Substitutions in a minibinder against a STAS domain-containing protein

The target is a STAS domain-containing protein.

Target sequence: MTINLPDSPSAPTVDPHWTMSHGDSAFYEIKFTQGTTLNRFLLDEIGSQYCRQNENDRIRVIVHLSGLVDVCPDVAAHLSKAPESTRLALFGNSHVDQVLSGFLMADLSTTKIAKYVTRFDDAIAFLKE

Starting binder sequence: PSNKEIAKRLKKSYEERYGLDKEAWKTVKTYPLEELRKLLEDEGDILPEDYRTAIIFKLAINQ

A model of the two together, with the target as the first chain:
């Protein structure tokens, strides 16, 4: 099932920028509309939706980087405050995606919170660690 | 925007936020793309970070 985040009172949008779905894997997957710039507002919206759909505190998601065209600087700083149990499999298939993953991970002091992967099996393996 | 245009914008953003070694970029620009792709695959984990970053941008811009 794919869930589009509805308009927020503080930042209404005409089109959804992201979707979250629970596919055949044990993990939620986040996808972005083509042309999306990831900022702290979207990150907060995604996090809120994830918490509503999950019973525990453990964040384990696959983030499909395709569709993103930029990552604002304060996103990395915000991610650096994530709990140590957090795992984000940053899934991509292009060098643009590889650059975007670097922006996301720029302020992480540990490599255990996030990892750039190009194969879905590698994403699953990372999230199960 | 095309992947090339996105990559160029991201390179500018990266330069503004973190800087990019000008000598690394000049050096990487002179290499054929296939050599850069192979170098990244074979030796990416031991390359100096500035050179690795420059290679990734060159490949992203010319993808």
């Amino acid at each position: 099932m794919t869930i589009n985040l509805p308009d927020s009172p503080s930042a209404p949008t005409v089109d959804p920028h992201w979707t979250m779905s629970h596919g055949d894997s044990a993990f939620y997957e986040i996808k972005f509309t083509q042309g999306t710039t990831l900022n702290r507002f979207l990150l907060d919206e995604i996090g809120s939706q994830y918490c509503r759909q999950n019973e525990n505190d453990r964040i384990r998601v696959i983030v499909h980087l395709s569709g993103l065209v930029d990552v604002c600087p304060d996103v990395a700083a915000h991610l650096s405050k994530a709990p140590e149990s957090t795992r984000l499999a940053l899934f991509g298939n292009s060098h643009v995606d590889q650059v975007l993953s670097g922006f996301l991970m720029a302020d992480l002091s540990t490599t255990k919170i996030a990892k750039y992967v190009t194969r879905f099996d590698d994403a699953i393996a990372f999230l199960k660690e | 925007p095309s992947n090339k245009e996105i990559a160029k914008r991201l390179k500018k953003s990266y330069e503004e936020r973190y800087g990019l070694d000008k000598e690394a970029w000049k050096t990487v620009k002179t290499y054929p793309l296939e050599e850069l792709r192979k170098l990244l695959e074979d030796e990416g984990d031991i390359l100096p970070e500035d050179y690795r970053t420059a290679i990734i941008f060159k490949l992203a811009i010319n993808q």

All structures and binding outcomes here are computed predictions, not measurements.

Q: In the starting binder, N3 grazes target V96, I6 rests against target V69, and I56 meets target Q98. Is the N3→G, I6→P, I56→A design expected to keep, gain or lose binding?

A: Likely to lose a great deal, with no reliable placement on the target. Glycine and proline may destabilize the binder's first helix, while alanine offers less surface than isoleucine.

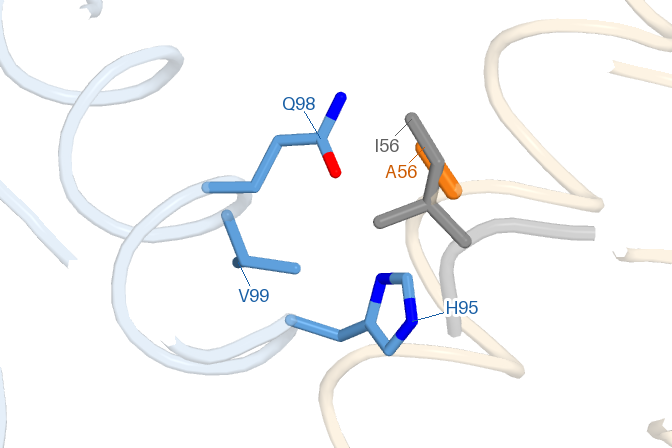
Binder I56→A near target H95, Q98 and V99, with the old side chain gray, the new one orange and target residues blue. Here and below, any dashes link polar atoms that lie close in one sampled model; the text follows the consensus of the predictions, so the two can differ.

Q: Binder I6 contacts target V69, A7 brushes target V96, and A60 sits against target H95 and V96. Is predicted binding worse or better with I6→L, A7→V and A60→S?

A: Much worse, and no trustworthy complex emerges. These modest changes in shape and polarity may together upset a close fit.

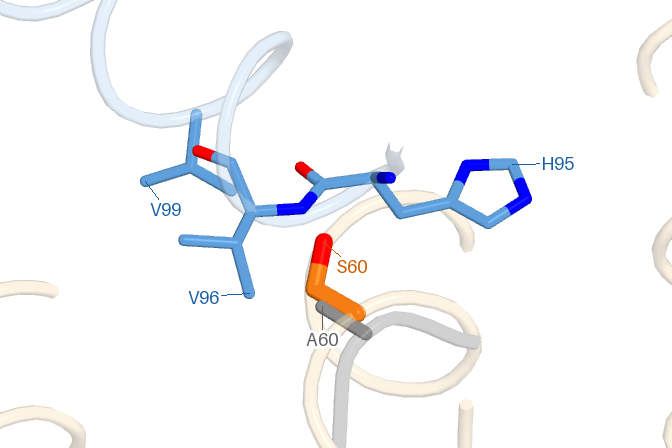
Binder A60→S near target H95, V96 and V99.

Q: Binder R17 forms a salt bridge with target D70, hydrogen-bonds to the V71 backbone and touches P73. Binder A60 meets target H95 and V96. Are R17→M and A60→Y predicted to be favourable or unfavourable?

A: Strongly unfavourable in the prediction, which leaves the docking uncertain. Methionine cannot supply arginine's polar bonds, and tyrosine may be too large for alanine's place.

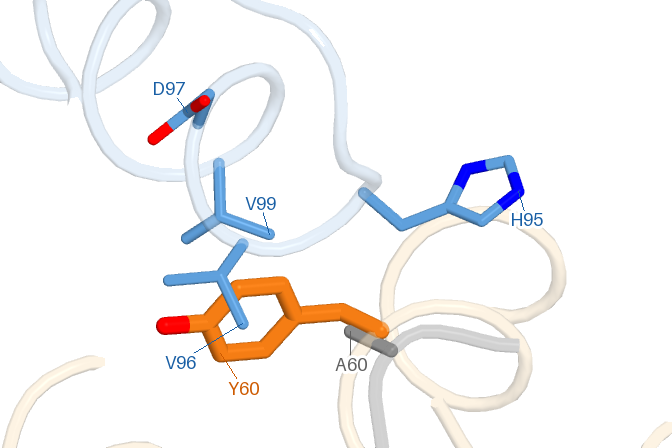
Binder A60→Y near target H95, V96, D97 and V99.

Q: Binder N3 lightly touches target V96, while R17 engages target D70, V71 and P73. Should we expect N3→L with R17→I to keep, gain or lose binding?

A: Expect a heavy loss, without a dependable binding position. Both substitutions replace polar groups with hydrocarbon, and isoleucine probably suits the charged D70 neighbourhood poorly.

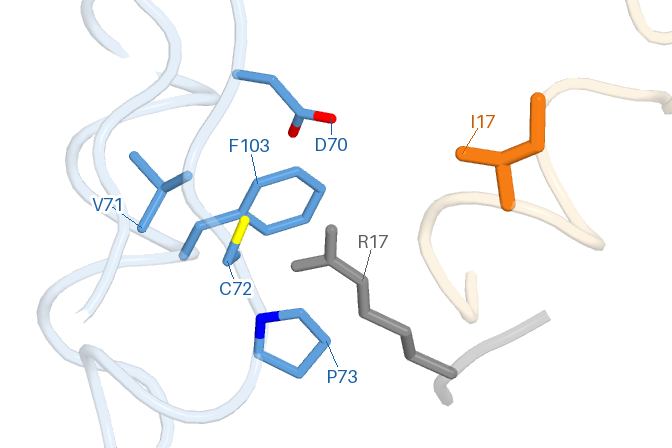
Binder R17→I near target D70, V71, P73 and F103.

Q: Binder A7 skims target V96. The terminal Q63 contacts target S94 and hydrogen-bonds to the H95 backbone. Is modelled binding worse or better with A7→V and Q63→M?

A: Far worse, with no convincing arrangement of the two chains. Branched valine may disturb the first helix, and methionine puts a greasy side chain beside polar target residues.

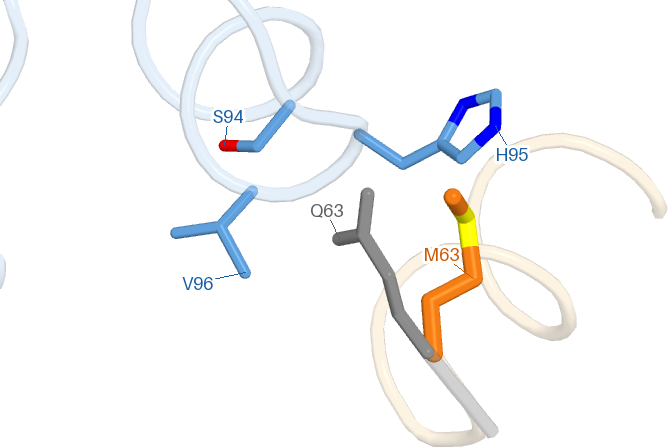
Binder Q63→M near target S94, H95 and V96.

Q: Binder K8, in the first helix, and L20 and D21, in the following loop, have no lasting contact with the target. Do K8→E, L20→F and D21→S look favourable or unfavourable for predicted binding?

A: Favourable, by prediction. All three are carried forward in what becomes the best design so far. The new residues also make no lasting target contact, so contacts do not explain the gain. An effect on the binder's own fold is possible.

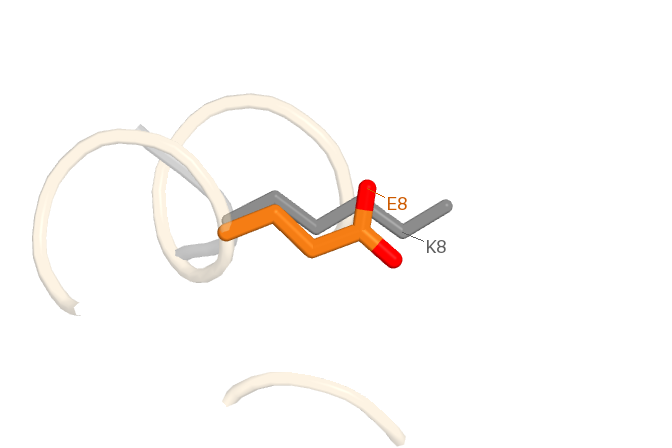
Binder K8→E, with no target residue near enough to draw.

Q: Binder R17 bonds to target D70 and V71 and touches P73, and binder I56 leans on target Q98. Is the best design so far expected to keep, gain or lose binding with R17→Y and I56→F?

A: Likely to lose much of it. Y17 still touches target P73 and F56 still meets target Q98, but the salt bridge and backbone hydrogen bond disappear. Binder S13 gains a hydrogen bond to target D70, and binder Y18 reaches target P73. These apparently fail to offset the lost bonds or the bulk of two new rings.

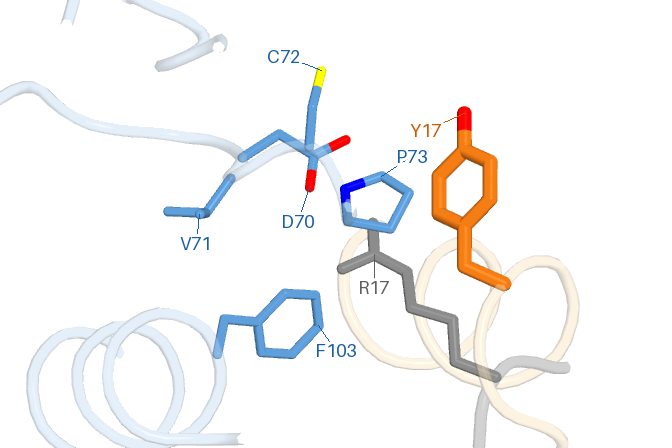
Binder R17→Y near target D70, V71, P73 and F103.

Q: Binder L10 nestles among target D70, V99, L100 and F103. Binder A60 meets target H95 and V96, and Q63 meets target S94 and H95. Is computed binding worse or better with L10→Y, A60→T and Q63→I?

A: Much worse, and the binder finds no reliable seat. Tyrosine may overfill the largely hydrophobic site around position 10, while threonine may crowd position 60.

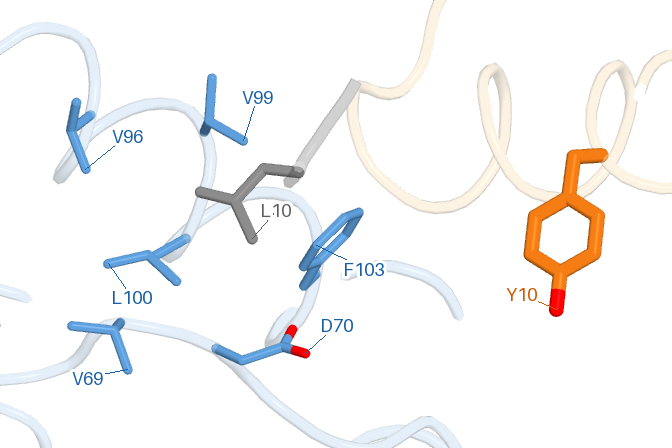
Binder L10→Y near target D70, V99, L100 and F103.

Q: Binder A7 only grazes target V96, whereas L10 contacts target D70, V99, L100 and F103. State whether A7→G with L10→I is predicted to be favourable or unfavourable.

A: Predicted to be very unfavourable, with the complex left unresolved. Isoleucine matches leucine's size but branches nearer the backbone, so shape may matter here. Glycine could also loosen the helix.

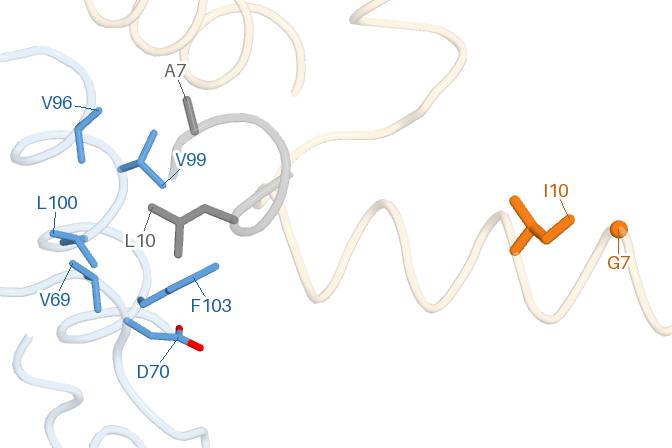
Binder L10→I and A7→G near target V96, V99, L100 and F103.

Q: Along the binder's first helix, I6 touches target V69, L10 lies in the patch around target L100, and R17 pairs with target D70. Are I6→F, L10→K and R17→Y expected to keep, gain or lose binding?

A: A large loss is expected, and no credible docking remains. Placing lysine's charge against hydrophobic residues is a plausible cause, although both neighbouring contacts change too.

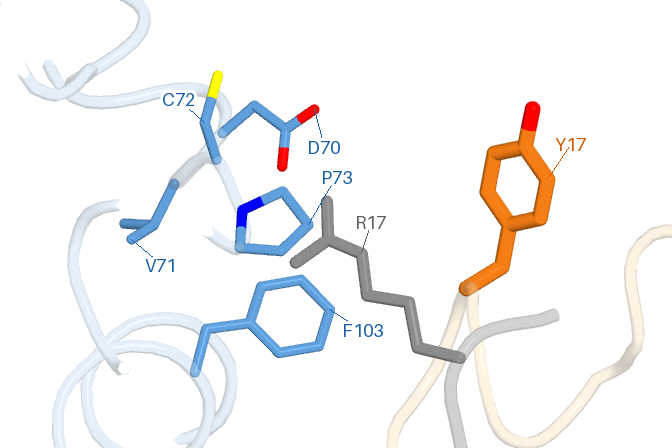
Binder R17→Y near target D70, V71, P73 and F103.

Q: Binder R17 makes polar bonds to target D70 and V71 and touches P73. Binder Q63 contacts target S94 and H95, including the H95 backbone. Is predicted binding worse or better with R17→H and Q63→S?

A: Neither; it is about unchanged, and the best design so far stays. H17 retains only the target P73 contact, S63 makes no stable contact, and binder I56 picks up target V99. The lost polar bonds thus appear dispensable in this combination. Contacts alone do not explain why histidine is tolerated where tyrosine, with a different partner substitution, fares poorly.

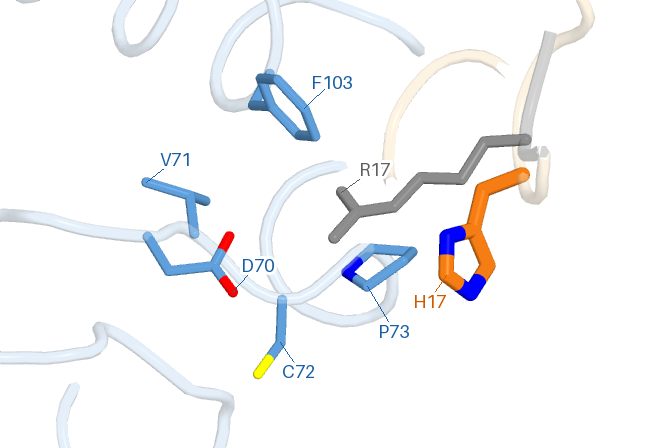
Binder R17→H near target D70, V71, P73 and F103.

Q: Binder I6 meets target V69. In the binder's fourth helix, F57 covers target V99 and L59 touches target H95. Are I6→K, F57→E and L59→I favourable or unfavourable in the prediction?

A: Highly unfavourable, with no well-defined complex predicted. Two hydrophobic side chains that face valines become charged, which probably makes them costly to bury.

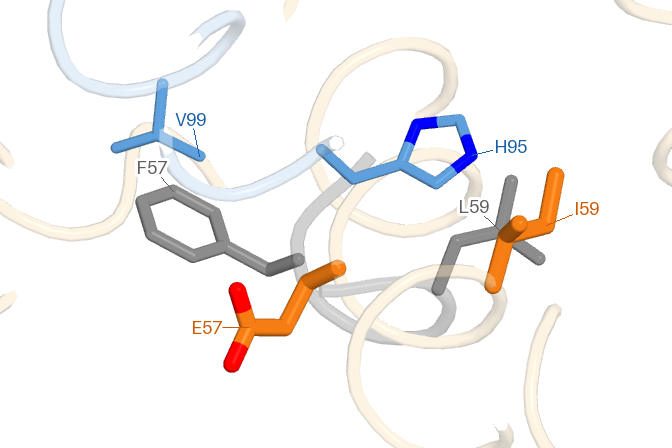
Binder F57→E and L59→I near target H95 and V99.

Q: Binder I6 touches target V69, A60 abuts target H95 and V96, and Q63 lies by target S94 and H95. Would you expect I6→R, A60→V and Q63→N to keep, gain or lose binding?

A: Likely to lose it by a wide margin, with the binder's position in doubt. Arginine brings charge to a hydrophobic contact, and valine may need more room than position 60 allows.

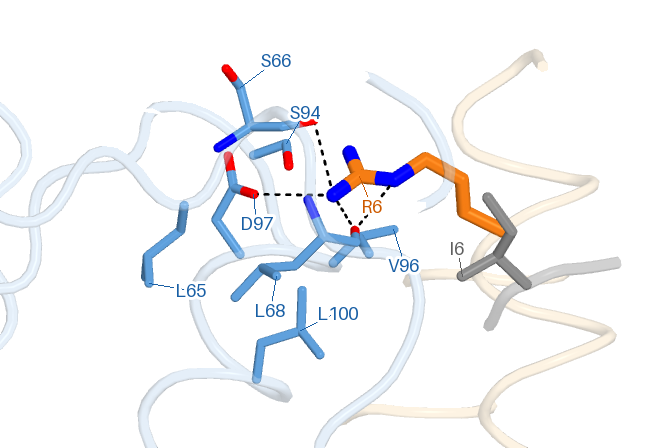
Binder I6→R near target L65, S66, L68, V96 and L100.

Q: Binder Y14 lies against target F103. Binder Q63 touches target S94 and H95 and hydrogen-bonds to the H95 backbone. Is modelled binding worse or better with Y14→W and Q63→E?

A: Better in the model, so both substitutions join the best design so far. W14 contacts target G102 as well as F103, while E63 touches and hydrogen-bonds to target H95. The broader ring may exploit the space over glycine, and a carboxylate is a good partner for histidine. Neither substitution is tested alone, so the credit cannot be divided.

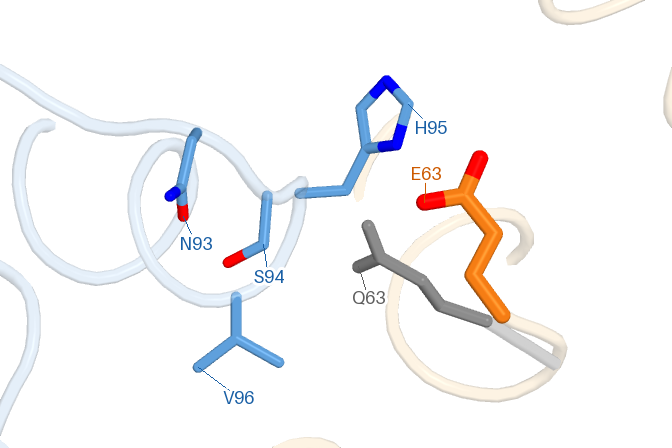
Binder Q63→E near target N93, S94, H95 and V96.

Q: Binder F57 rests on target V99, and E63 hydrogen-bonds to target H95. State whether F57→M with E63→L is expected to be favourable or unfavourable.

A: Expected to be markedly unfavourable, with no dependable binding mode. Flexible methionine may cover valine less well than a ring does, and leucine has no polar group to offer histidine.

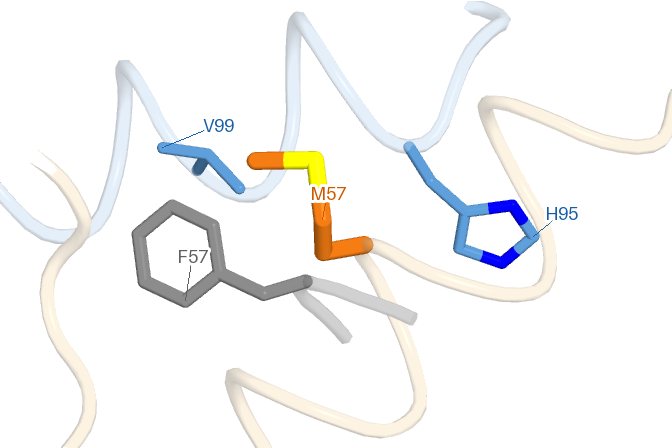
Binder F57→M near target H95 and V99.

Q: Binder L10 contacts target D70, V99, L100 and F103. Binder R17 engages target D70, V71, P73 and now F103, and F57 meets target V99. Are L10→F, R17→L and F57→L predicted to keep, gain or lose binding?

A: Likely to lose heavily, and the modelled placement is unreliable. All three new side chains are hydrophobic, which suggests that greasiness cannot substitute for a matching shape.

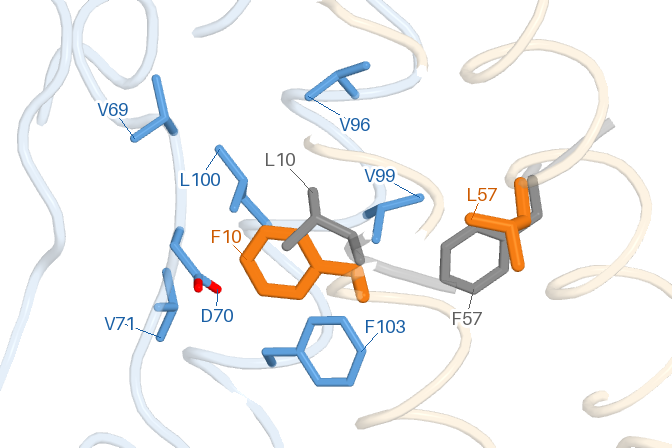
Binder L10→F and F57→L near target D70, V99, L100 and F103.

Q: Binder L10 sits against target D70, V99, L100 and F103, and L59 flanks target H95. Is computed binding worse or better with L10→Q and L59→E?

A: Far worse, with no settled complex. Glutamine's amide probably finds few partners in this mostly nonpolar site, and glutamate removes a hydrophobic surface beside target H95.

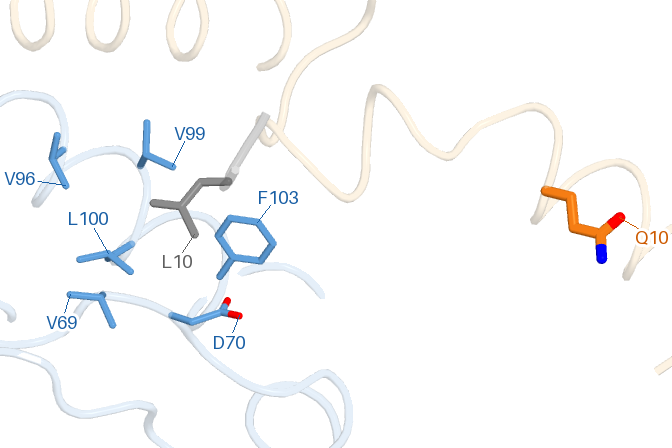
Binder L10→Q near target D70, V99, L100 and F103.

Q: Binder N3 now rests against target V96, L10 occupies the patch around target L100, and L59 touches target H95. Do N3→D, L10→H and L59→F look favourable or unfavourable for predicted binding?

A: Very unfavourable; the prediction cannot place the binder with confidence. A charge beside target V96 and a polar ring beside target L100 may both suit this surface poorly.

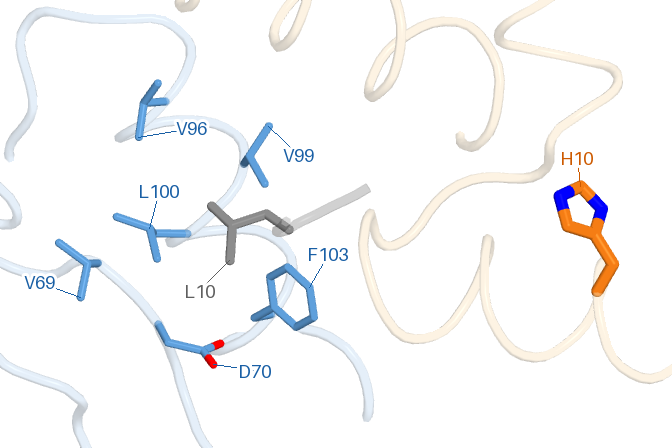
Binder L10→H near target D70, V99, L100 and F103.

Q: Binder A7 brushes target V96, and A60 fits against target H95 and V96. Is the A7→S, A60→P design expected to keep, gain or lose binding?

A: A large loss is likely, with no trustworthy docking. Proline lacks the backbone hydrogen that a helix uses, so it may distort the end of the binder's fourth helix.

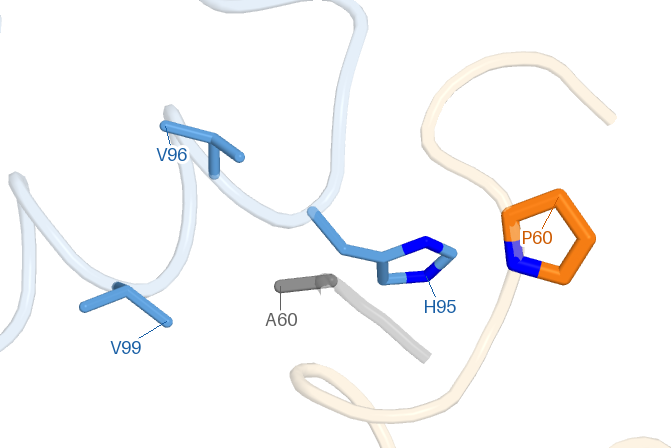
Binder A60→P near target H95, V96 and V99.

The best design overall carries K8→E, Y14→W, L20→F, D21→S and Q63→E. It is predicted to bind far better than the starting design, with a confidently modelled interface.

Final binder sequence: PSNKEIAERLKKSWEERYGFSKEAWKTVKTYPLEELRKLLEDEGDILPEDYRTAIIFKLAINE

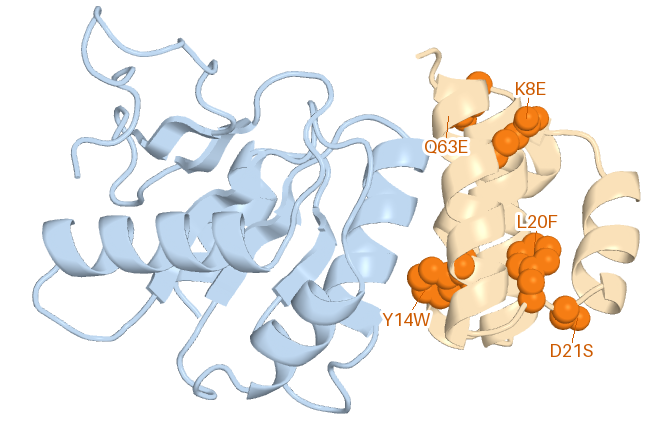
The whole final complex, with the target pale blue, the binder pale orange and side chains that differ from the start as orange spheres.

The predictions favor a closely fitted hydrophobic centre. Binder L10 lies against target V99, L100 and F103, with I6 on target V69, F57 on target V99 and a small A60 against target H95 and V96. Binder I56 and L59 add contacts to target Q98 and H95. Every design that alters one of these positions is predicted to be far worse, although each contains several substitutions, so no single residue is proven essential.

Around that centre, the predictions favor aromatic binder residues, W14 and Y18, over target G102, F103 and A106. They favor polar residues at the edges: binder R17 toward target D70 and the V71 backbone, and E63 toward target H95. Histidine at 17 with serine at 63 is tolerated, so those particular bonds seem replaceable. Binder E8, F20 and S21 are favored as a group despite lying off the interface.

The predictions argue against charges on the hydrophobic patch, reshaping binder L10, enlarging binder A60, hydrophobic replacements at binder positions 17 and 63, and glycine or proline in the contacting helices.